The target is a bacterial protein containing the C-terminal domain of the T6SS immunity protein Tdi1. Its binding site combines a helical surface, rich in nonpolar side chains, with a neighboring strand and a loop that presents a glutamate and a phenylalanine. The binder is an antibody Fv.

Target sequence: MTLLEAVRNHWSWKGFEAVEILGFNSFGNLLVRSSSDQVWRIIPEELDARRVAGTLAEFESIRSDPEFLRDWDMAALLDVARTTLGPLSGGQFYCLEFPAVLGGAYDASNLALIDSAELIESSGDMARQIDQLPDGTRVRLVD

Starting heavy and light chains: VH: EVKLLESGPGLVQPSQTLSLTCTVSGFPLALYEISWVRQPPGKGLEWIAAILLLGLKRYNSALKSRLSINRDTSKSQVFLKMNSLQTEDTAIYFCTRSSFNSDDEYWGPGTMVTVSS VL: DIQMTQSPPSLSASLGDKVTITCQASQDLGNYFAWYQQKPGKAPRQLIRYAGQLSLGTPSRFSGSGSGRDFSFSISNVASEDIASYYCLQYFRGQTFGAGTKLEIK

Backbone model:
Amino acid sequence: MTLLEAVRNHWSWKGFEAVEILGFNSFGNLLVRSSSDQVWRIIPEELDARRVAGTLAEFESIRSDPEFLRDWDMAALLDVARTTLGPLSGGQFYCLEFPAVLGGAYDASNLALIDSAELIESSGDMARQIDQLPDGTRVRLVD
Amino acid sequence: EVKLLESGPGLVQPSQTLSLTCTVSGFPLALYEISWVRQPPGKGLEWIAAILLLGLKRYNSALKSRLSINRDTSKSQVFLKMNSLQTEDTAIYFCTRSSFNSDDEYWGPGTMVTVSS
Amino acid sequence: DIQMTQSPPSLSASLGDKVTITCQASQDLGNYFAWYQQKPGKAPRQLIRYAGQLSLGTPSRFSGSGSGRDFSFSISNVASEDIASYYCLQYFRGQTFGAGTKLEIK
């Protein structure tokens, strides 16, 4: 399964239809272009996807913004991941074993290597299950 | 109602591959860790493998070369395969929804697997 | 690999006694440590997690203590329903059960 197929199969419930992967970071955050020319970010550690720009043209100015790059690069965690787990192989991402939105720590104790498609598939399925829960149940899982 | 149920072949011959299924109900499998634990007759508990959140896989290091754990969240099933079976693999095999963060730990009743010629 | 050394392998106690079971780990676990009870013919049941936190439904006569590499489990005022095998478990990295302790009542 390609990353684009994984996004289409497991993240389309967020209300966008991915047509192109624009890029990724070492933690499997994906930048995707939708069929309506929006740019979305898949954020596995938050179990969320959010719109970054309304058009690809708008995104071109965002991608060079220092605040966006600081958040995107995840440099401090990346240093820890490389030291703890070694360099990534092709088709892999680093991940938090327990997603941060569910209380997982941003440190070496919670880092792992994962197949890239598996991360996108599994985080999308988790995010969908959480979204389908009653609001009160959602709070208990995050707590 | 949370339930886990193991199913498997019962009797298998040495050198064959064991295939076990844990069928779960009452919770969304995608949000929970499932472990396999075995117990040889008259002996103690041995953790075998787990499939974590995000589908991450963990194996008992002594058995790792023979093990494969997988799941299908849409069917609420977790699968364990163990190749190159030996008579020492005779045991009751349990699946469990382990929890160390809450009081919601559940175990299946276990399934007996006998490895004999 | 984390090894667990549980002792004793068996205990014989009278009703009302206090018994203590110990486990030693081959490396520092912090408090990622649990105790399980298994009655004959039944699946195991978690009694204690995080080394000393009682799981729901665990009677207060059960207790756990320790951190790092040395952990103990005690039953005060042993009752007939406590006849079981008891296992320690580390869950710091993977999972490893101790060899177990069989408790019998005289």
């Amino acid at each position: 399964m390609t990353l684009l197929e994984a996004v289409r199969n497991h993240w389309s419930w967020k209300g966008f239809e991915a047509v192109e992967i624009l890029g990724f970071n070492s933690f499997g955050n994906l930048l995707v272009r939708s069929s309506s020319d929006q740019v979305w970010r898949i954020i596995p550690e938050e179990l969320d996807a959010r719109r970054v720009a309304g058009t690809l043209a708008e995104f071109e100015s965002i991608r060079s913004d220092p605040e966006f790059l600081r958040d995107w690069d995840m440099a401090a965690l990346l240093d820890v991941a490389r030291t703890t787990l070694g360099p990534l192989s092709g088709g892999q991402f680093y991940c938090l074993e327990f997603p941060a939105v569910l209380g997982g720590a941003y440190d070496a104790s919670n880092l792992a290597l994962i197949d890239s498609a598996e991360l996108i598939e599994s985080s999308g399925d988790m995010a969908r299950q959480i979204d389908q829960l009653p609001d009160g149940t959602r709070v208990r899982l995050v707590d | 109602e949370v339930k886990l149920l193991e199913s498997g072949p019962g009797l298998v011959q040495p050198s064959q591959t064991l295939s076990l299924t844990c069928t779960v109900s009452g919770f969304p499998l995608a949000l929970y860790e499932i472990s396999w634990v075995r117990q040889p007759p008259g002996k103690g508990l041995e953790w075998i493998a787990a499939i974590l959140l995000l589908g991450l896989k963990r194996y008992n290091s002594a058995l790792k070369s023979r093990l494969s754990i997988n799941r299908d969240t849409s069917k609420s099933q977790v699968f364990l395969k163990m190749n190159s079976l030996q008579t020492e693999d005779t045991a009751i095999y349990f699946c469990t929804r382990s929890s160390f963060n809450s009081d919601d730990e559940y175990w299946g009743p276990g399934t007996m697997v006998t490895v004999s010629s | 690999d984390i090894q667990m050394t549980q002792s004793p392998p068996s205990l014989s106690a009278s009703l009302g006694d206090k018994v203590t079971i110990t486990c030693q780990a081959s490396q520092d676990l912090g408090n990622y440590f649990a105790w399980y009870q298994q009655k004959p013919g039944k699946a195991p049941r978690q009694l204690i997690r995080y080394a000393g936190q009682l799981s729901l439904g665990t009677p207060s006569r059960f207790s756990g203590s320790g951190s790092g590499r040395d952990f103990s489990f005690s039953i005060s005022n042993v009752a007939s329903e406590d006849i079981a095998s008891y296992y320690c478990l580390q869950y710091f990295r993977g999972q490893t059960f101790g060899a177990g302790t069989k408790l019998e009542i005289k």

Residues are numbered sequentially along each chain. All structures, and all verdicts on whether a change helps, harms or preserves binding, come from computation rather than measurement.

The first design changes heavy Leu53 to Gln, Leu54 to Tyr, Gly55 to Lys and Leu56 to Met, all in CDR-H2. The three leucines cover a target patch that includes Phe98, Ile114 and Met126, while the glycine grazes target Glu118 and Ser122. Predicted affinity falls sharply. No reliable pose emerges, and the loss cannot be assigned to any one change.

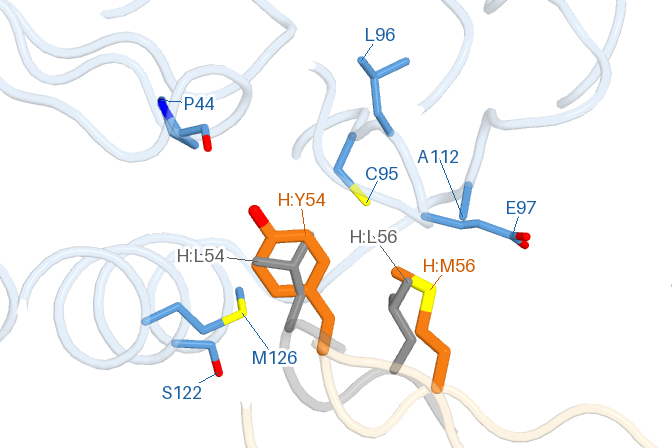
Heavy Leu54 to Tyr and Leu56 to Met near target Glu97, Ser122 and Met126, with old side chains gray, new ones orange and target residues blue. Throughout, dashed lines are the polar contacts of just the one model drawn; the text counts only contacts that most of the models share.

The next design changes only heavy Leu31 to Ile. In CDR-H1, this leucine rests against Met126, Gln129 and Ile130 on a target helix. The result is a large predicted loss, with no dependable pose. The two side chains are isomers, so shape is the likely cause: isoleucine branches closer to the backbone and may fit the helix poorly.

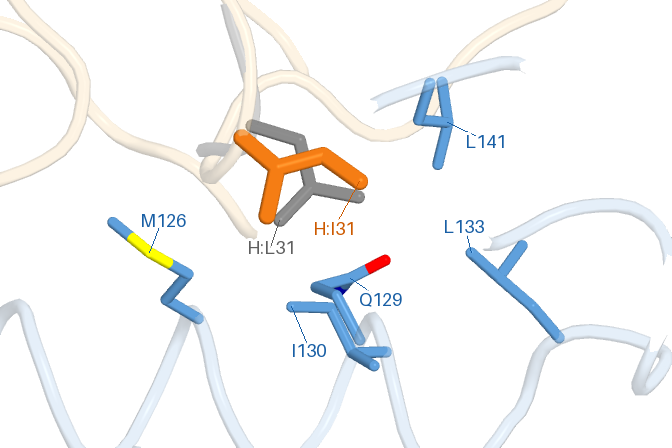
Heavy Leu31 to Ile beside target Met126, Gln129 and Ile130.

Heavy Leu54 to Val alters a residue that touches target Leu119, Ser122, Ser123 and Met126 and makes a backbone hydrogen bond to Ser122. This design is predicted to bind more weakly. Its placement is uncertain, but the shorter valine probably fills less of the space beside the helix.

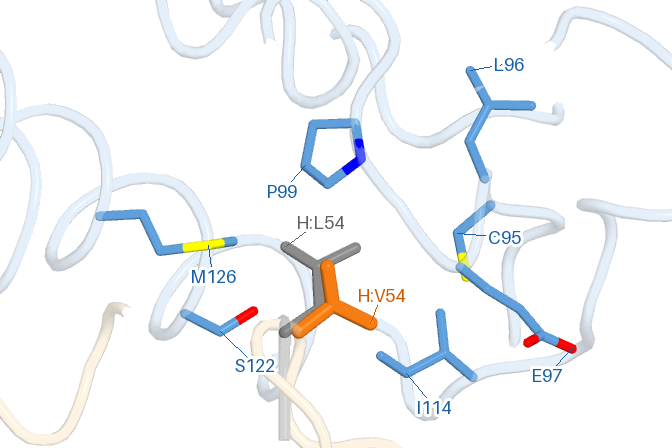
Heavy Leu54 to Val among target Pro99, Ile114, Ser122 and Met126.

Heavy Leu54 to Tyr, again made in the starting design, replaces the same helix-facing leucine. Predicted affinity rises, making this the best design so far. The tyrosine keeps the old contacts, reaches target Leu47, Glu97 and Pro99, and hydrogen bonds to the backbone of target Pro44. Its ring appears to fill the space better while offering a polar tip. The first design also contained this tyrosine, which suggests that the accompanying changes caused that loss.

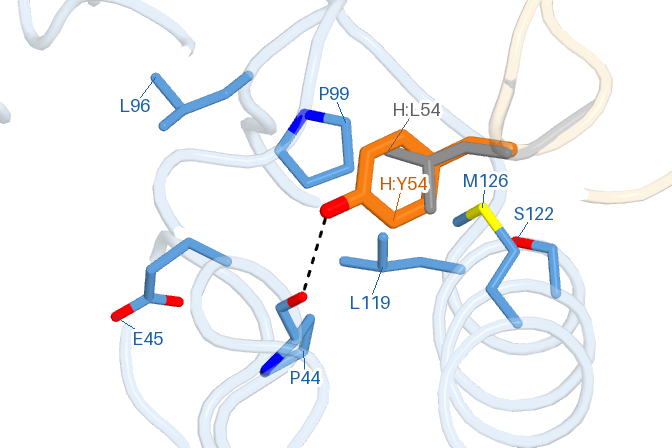
Heavy Leu54 to Tyr among target Pro44, Pro99, Leu119 and Ser122.

With that tyrosine retained, the next design changes heavy Tyr32 to Phe, Arg58 to Lys, Phe100 to Ala and Asn101 to Lys. The arginine forms a salt bridge with target Glu97. Heavy Tyr32 and Asn101 brush target Leu141 and Phe98 respectively, and heavy Phe100 has no stable partner. The combination is expected to enhance affinity, and all four changes are carried forward. Heavy Phe32 settles against target Leu141, heavy Lys58 preserves the salt bridge, and the two CDR-H3 positions remain marginal. Closer nonpolar packing may help, though no change is tested alone.

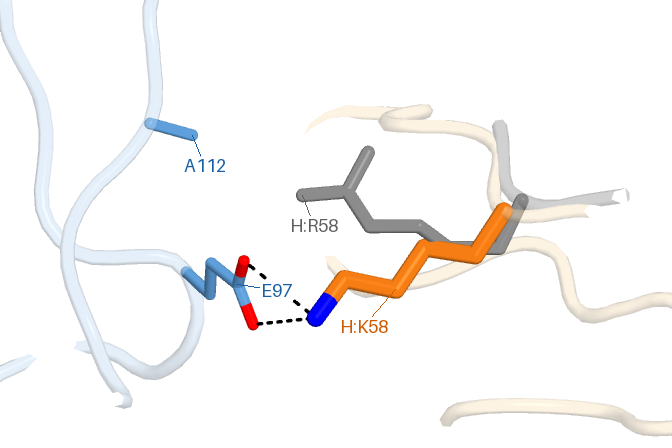
Heavy Arg58 to Lys near target Glu97 and Ala112.

Heavy Leu31 to Glu returns to the leucine lying on target Met126, Gln129 and Ile130. By the model, this design is far less likely to bind, and it has no convincing pose. A carboxylate would probably have to shed water against methionine and isoleucine without a positive charge to compensate.

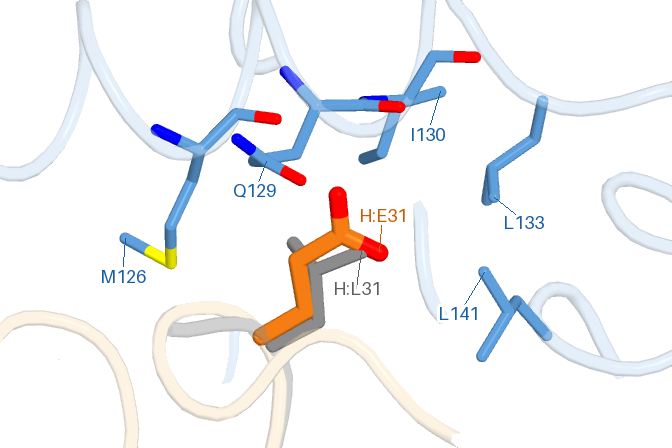
Heavy Leu31 to Glu, laid onto the earlier design's pose, beside target Met126, Gln129 and Ile130.

Another design combines heavy Leu52 to Ile, Leu56 to Tyr and Ser102 to Asn with light Tyr32 to Trp. Heavy Leu56 lies against target Cys95, Glu97, Ala112 and Ile114, whereas the other three make little or no contact. Predicted affinity falls. Heavy Tyr56 keeps those neighbors and adds a hydrogen bond to the backbone of target Leu113, and heavy Ile52 presses on target Glu97. Elsewhere, heavy Tyr54 gains target Ile114 but loses Leu47 and its bond to Pro44, and heavy Leu31 loses target Gln129. The new contacts may come at the expense of the fit nearby.

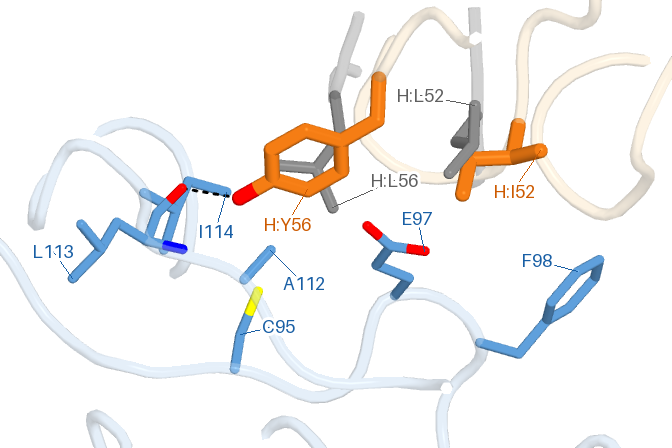
Heavy Leu56 to Tyr and Leu52 to Ile near target Glu97, Leu113 and Ile114.

Next come heavy Pro28 to Leu, Leu53 to Ala, Tyr54 to Asp and Asp104 to His. The proline touches target Gln129, the leucine covers target Phe98, Pro99 and Met126, and the tyrosine sits between loop and helix. Heavy Asp104 has no lasting contact. The design is predicted to bind much more weakly and cannot be placed reliably. Shrinking two adjacent CDR-H2 side chains, and charging one, plausibly removes much of the central packing.

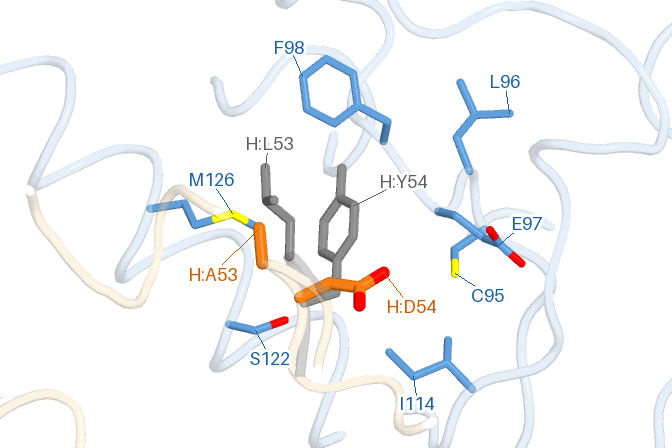
Heavy Tyr54 to Asp and Leu53 to Ala, laid onto the earlier design's pose, near target Phe98, Ser122 and Met126.

Light Tyr32 to His changes a CDR-L1 residue that has no consistent target contact at this stage. Predicted affinity is essentially unchanged, and the tyrosine stays. Histidine finds no partner either, which probably explains why the exchange matters so little.

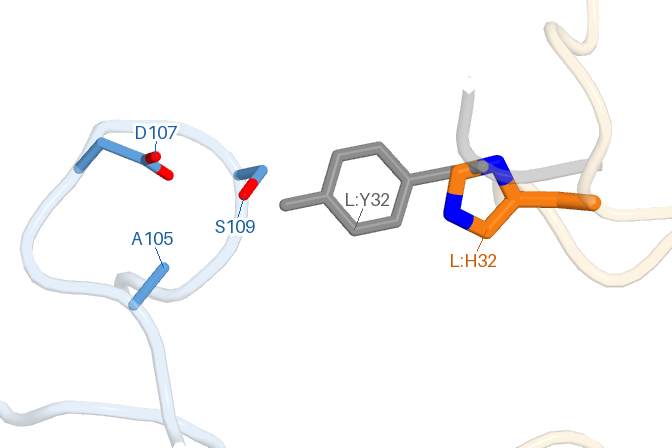
Light Tyr32 to His near target Ala105, Asp107 and Ser109.

The following design changes heavy Ala30 to Gln, Tyr54 to Lys, Leu56 to Phe and Lys58 to Gly. The alanine only grazes target Met126, but the other three all meet target Glu97, with the tyrosine also on the helix and the leucine on the strand. A large predicted loss follows, without a trustworthy pose. Giving up both the tyrosine ring and the salt bridge is a likely cause, although their effects cannot be separated.

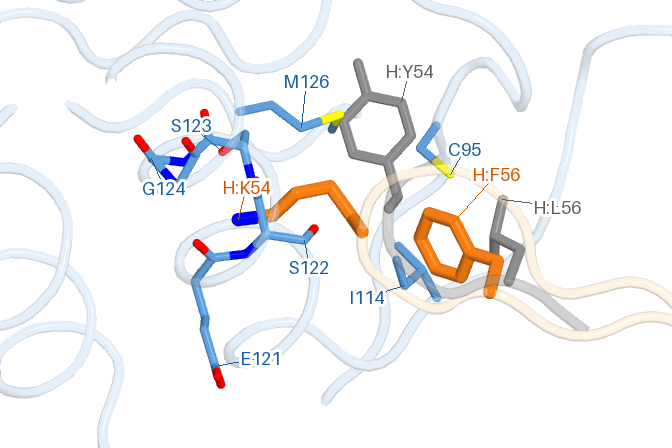
Heavy Tyr54 to Lys and Leu56 to Phe, laid onto the earlier design's pose, near target Ile114, Ser122 and Met126.

Heavy Pro28 to Gly and Tyr54 to Val are then joined with light Tyr32 to Phe. The proline contacts target Gln129, heavy Tyr54 reaches from the helix to target Pro44, and the light tyrosine remains unengaged. These changes are expected to reduce affinity greatly. There is no clear pose to inspect, but valine at heavy position 54 was already unfavorable alone and is a reasonable suspect.

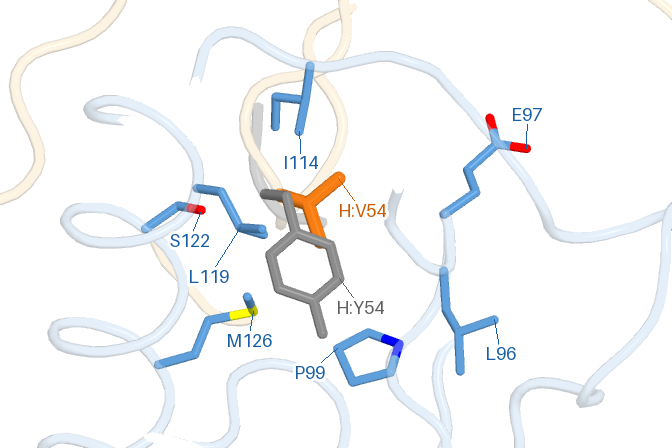
Heavy Tyr54 to Val among target Pro99, Leu119, Ser122 and Met126.

Heavy Leu31 to Phe places an aromatic ring where leucine meets target Met126, Gln129 and Ile130. The design is predicted to bind more tightly and becomes the best design so far. Phenylalanine touches the same three residues. Meanwhile heavy Tyr54 trades target Leu47 and Glu97 for Ile114, and heavy Pro28 leaves target Gln129. These contacts alone do not explain the gain. A broad, uncharged ring may cover the helix more fully, without isoleucine's branch near the backbone.

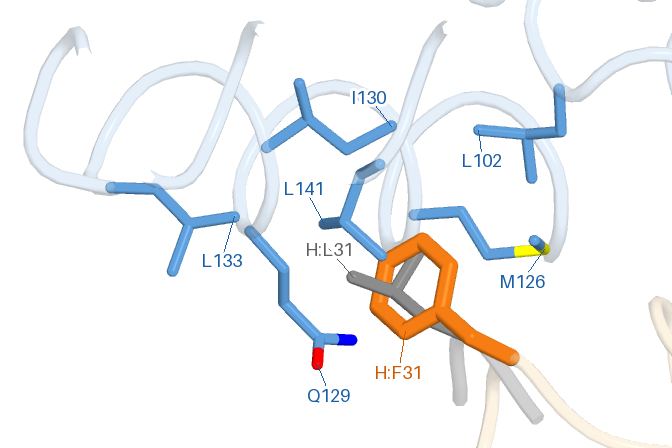
Heavy Leu31 to Phe among target Leu102, Met126, Ile130 and Leu141.

On this background, a design changes heavy Ala30 to Tyr, Leu52 to Gln and Lys58 to Glu, together with light Tyr32 to Leu. The alanine skims the target helix, while the leucine and lysine both engage target Glu97. In the current model, light Tyr32 hydrogen bonds to target Asp107 and Ser109. Predicted affinity drops steeply, leaving the pose unresolved. Heavy Glu58 could repel target Glu97, and light Leu32 has no side-chain group for hydrogen bonding, so either may contribute.

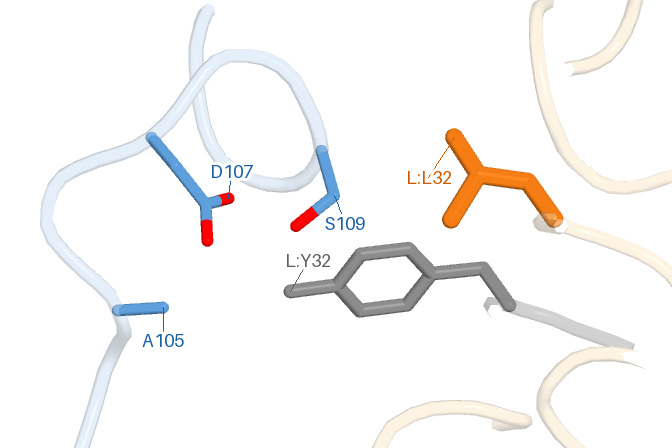
Light Tyr32 to Leu near target Ala105, Asp107 and Ser109.

The next combination is heavy Leu53 to Pro, heavy Ser98 to Thr and light Phe92 to Tyr. The leucine lies on target Phe98, Pro99 and Met126, the phenylalanine touches target Ala108 and Ser109, and the serine has no regular partner. This gives a predicted gain, and all three changes are kept. Heavy Pro53 retains target Phe98 and Pro99, light Tyr92 retains target Ser109, and heavy Thr98 stays unengaged. Heavy Pro28 now reaches target Leu141. The changed residues gain no partners, so the cause is unclear, though proline might steady CDR-H2 in a suitable shape.

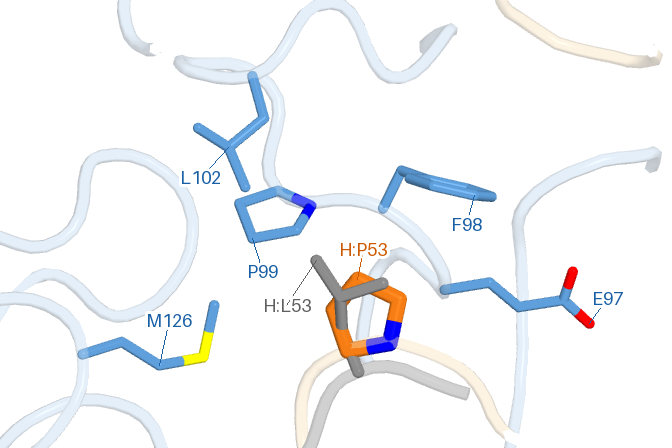
Heavy Leu53 to Pro beside target Phe98, Pro99 and Met126.

Light Arg93 to Lys changes a CDR-L3 residue that hydrogen bonds to the backbone of target Ala108. Predicted affinity holds about level, and the arginine is retained. Lysine loses the bond and only brushes target Thr84, suggesting that this interaction contributes little.

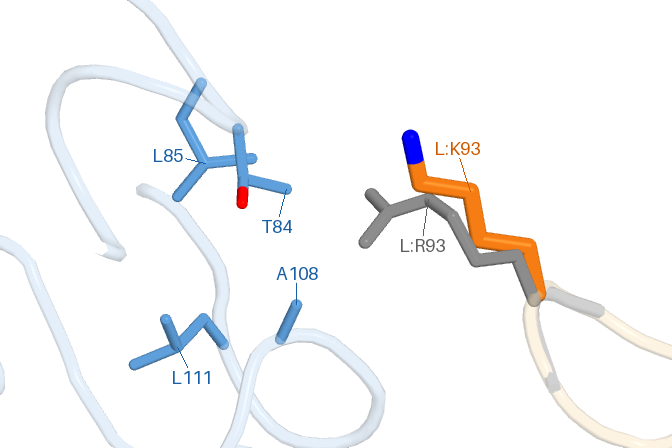
Light Arg93 to Lys near target Thr84, Leu85 and Ala108.

Heavy Leu56 to Arg replaces the side chain resting on target Glu97, Ala112 and Ile114. By the model, the design is much less likely to bind. Yet arginine keeps the packing against target Ala112 and Ile114, forms a salt bridge with Glu97 and hydrogen bonds to the backbone of Leu113. The contacts do not account for the loss. Partly burying a charge may cost more than these bonds return, especially as heavy Lys58 already pairs with that glutamate.

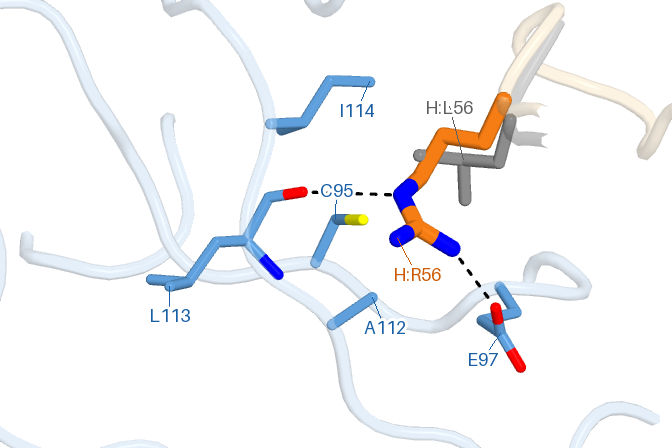
Heavy Leu56 to Arg beside target Glu97, Ala112, Leu113 and Ile114.

Another design changes heavy Phe31 to Ser, Glu33 to Tyr, Leu52 to Asp and Lys101 to His. The phenylalanine now contacts target Leu102 and Leu141 as well as Met126, Gln129 and Ile130. The glutamate touches target Phe98, the leucine touches target Glu97, and the lysine has no persistent partner. Predicted affinity falls a long way, and no credible pose is found. Serine probably leaves the nonpolar patch uncovered, while aspartate may repel target Glu97.

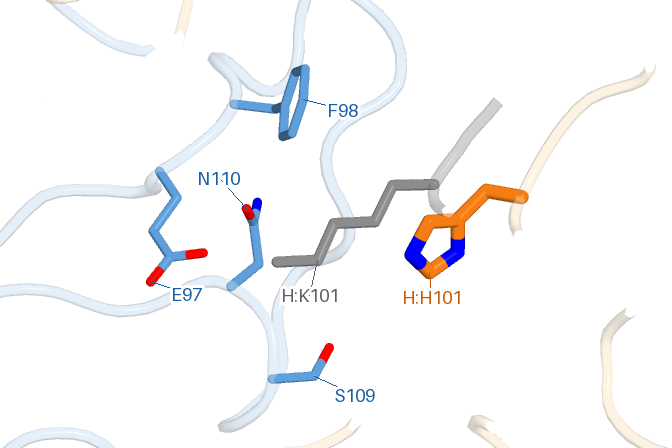
Heavy Lys101 to His, laid onto the earlier design's pose, with target Glu97, Phe98, Ser109 and Asn110.

The best design overall is therefore the one that introduces heavy Pro53, heavy Thr98 and light Tyr92. It also carries heavy Phe31, Phe32, Tyr54, Lys58, Ala100 and Lys101. It is predicted to bind far more tightly than the starting design, and its interface is modelled with confidence.

Final heavy and light chains: VH: EVKLLESGPGLVQPSQTLSLTCTVSGFPLAFFEISWVRQPPGKGLEWIAAILPYGLKKYNSALKSRLSINRDTSKSQVFLKMNSLQTEDTAIYFCTRTSAKSDDEYWGPGTMVTVSS VL: DIQMTQSPPSLSASLGDKVTITCQASQDLGNYFAWYQQKPGKAPRQLIRYAGQLSLGTPSRFSGSGSGRDFSFSISNVASEDIASYYCLQYYRGQTFGAGTKLEIK

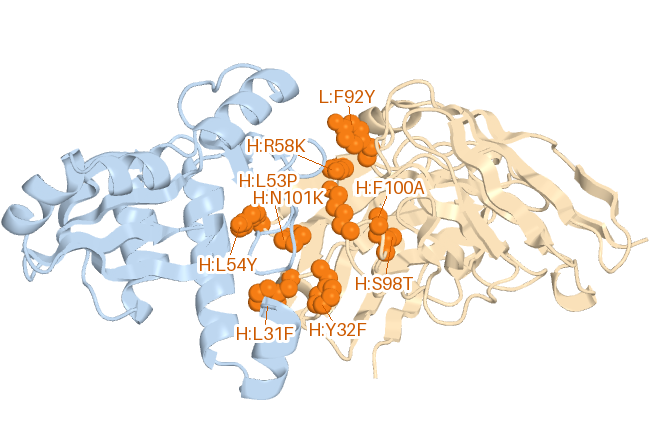
The final complex, with the target pale blue, the binder pale orange and side chains that differ from the start as orange spheres.

For this target, the predictions favor an interface led by CDR-H1 and CDR-H2, with two aromatic anchors, each supported by a single change. Heavy Phe31 covers the nonpolar patch around target Met126 and Ile130. Heavy Tyr54 fills the space between target Pro99 and the helix at Ser122, and hydrogen bonds to the backbone of Pro44.

Around these anchors, the predictions favor leucine at heavy position 56, against target Ala112 and Ile114. Less direct evidence, from combined changes, supports a positive charge at heavy position 58 facing target Glu97, proline at heavy position 53 over target Phe98 and Pro99, and phenylalanine at heavy position 32 against target Leu141. The light chain adds contacts around target Asp107 to Ser109 and tolerates the single changes tried there. The predictions argue against isoleucine or glutamate at heavy position 31, valine at 54 and arginine at 56, and, less certainly, against a charge at heavy position 54 or acidic residues near target Glu97. An extra hydrogen bond or salt bridge is not in itself enough to raise predicted affinity, particularly when it replaces a well-fitted nonpolar side chain.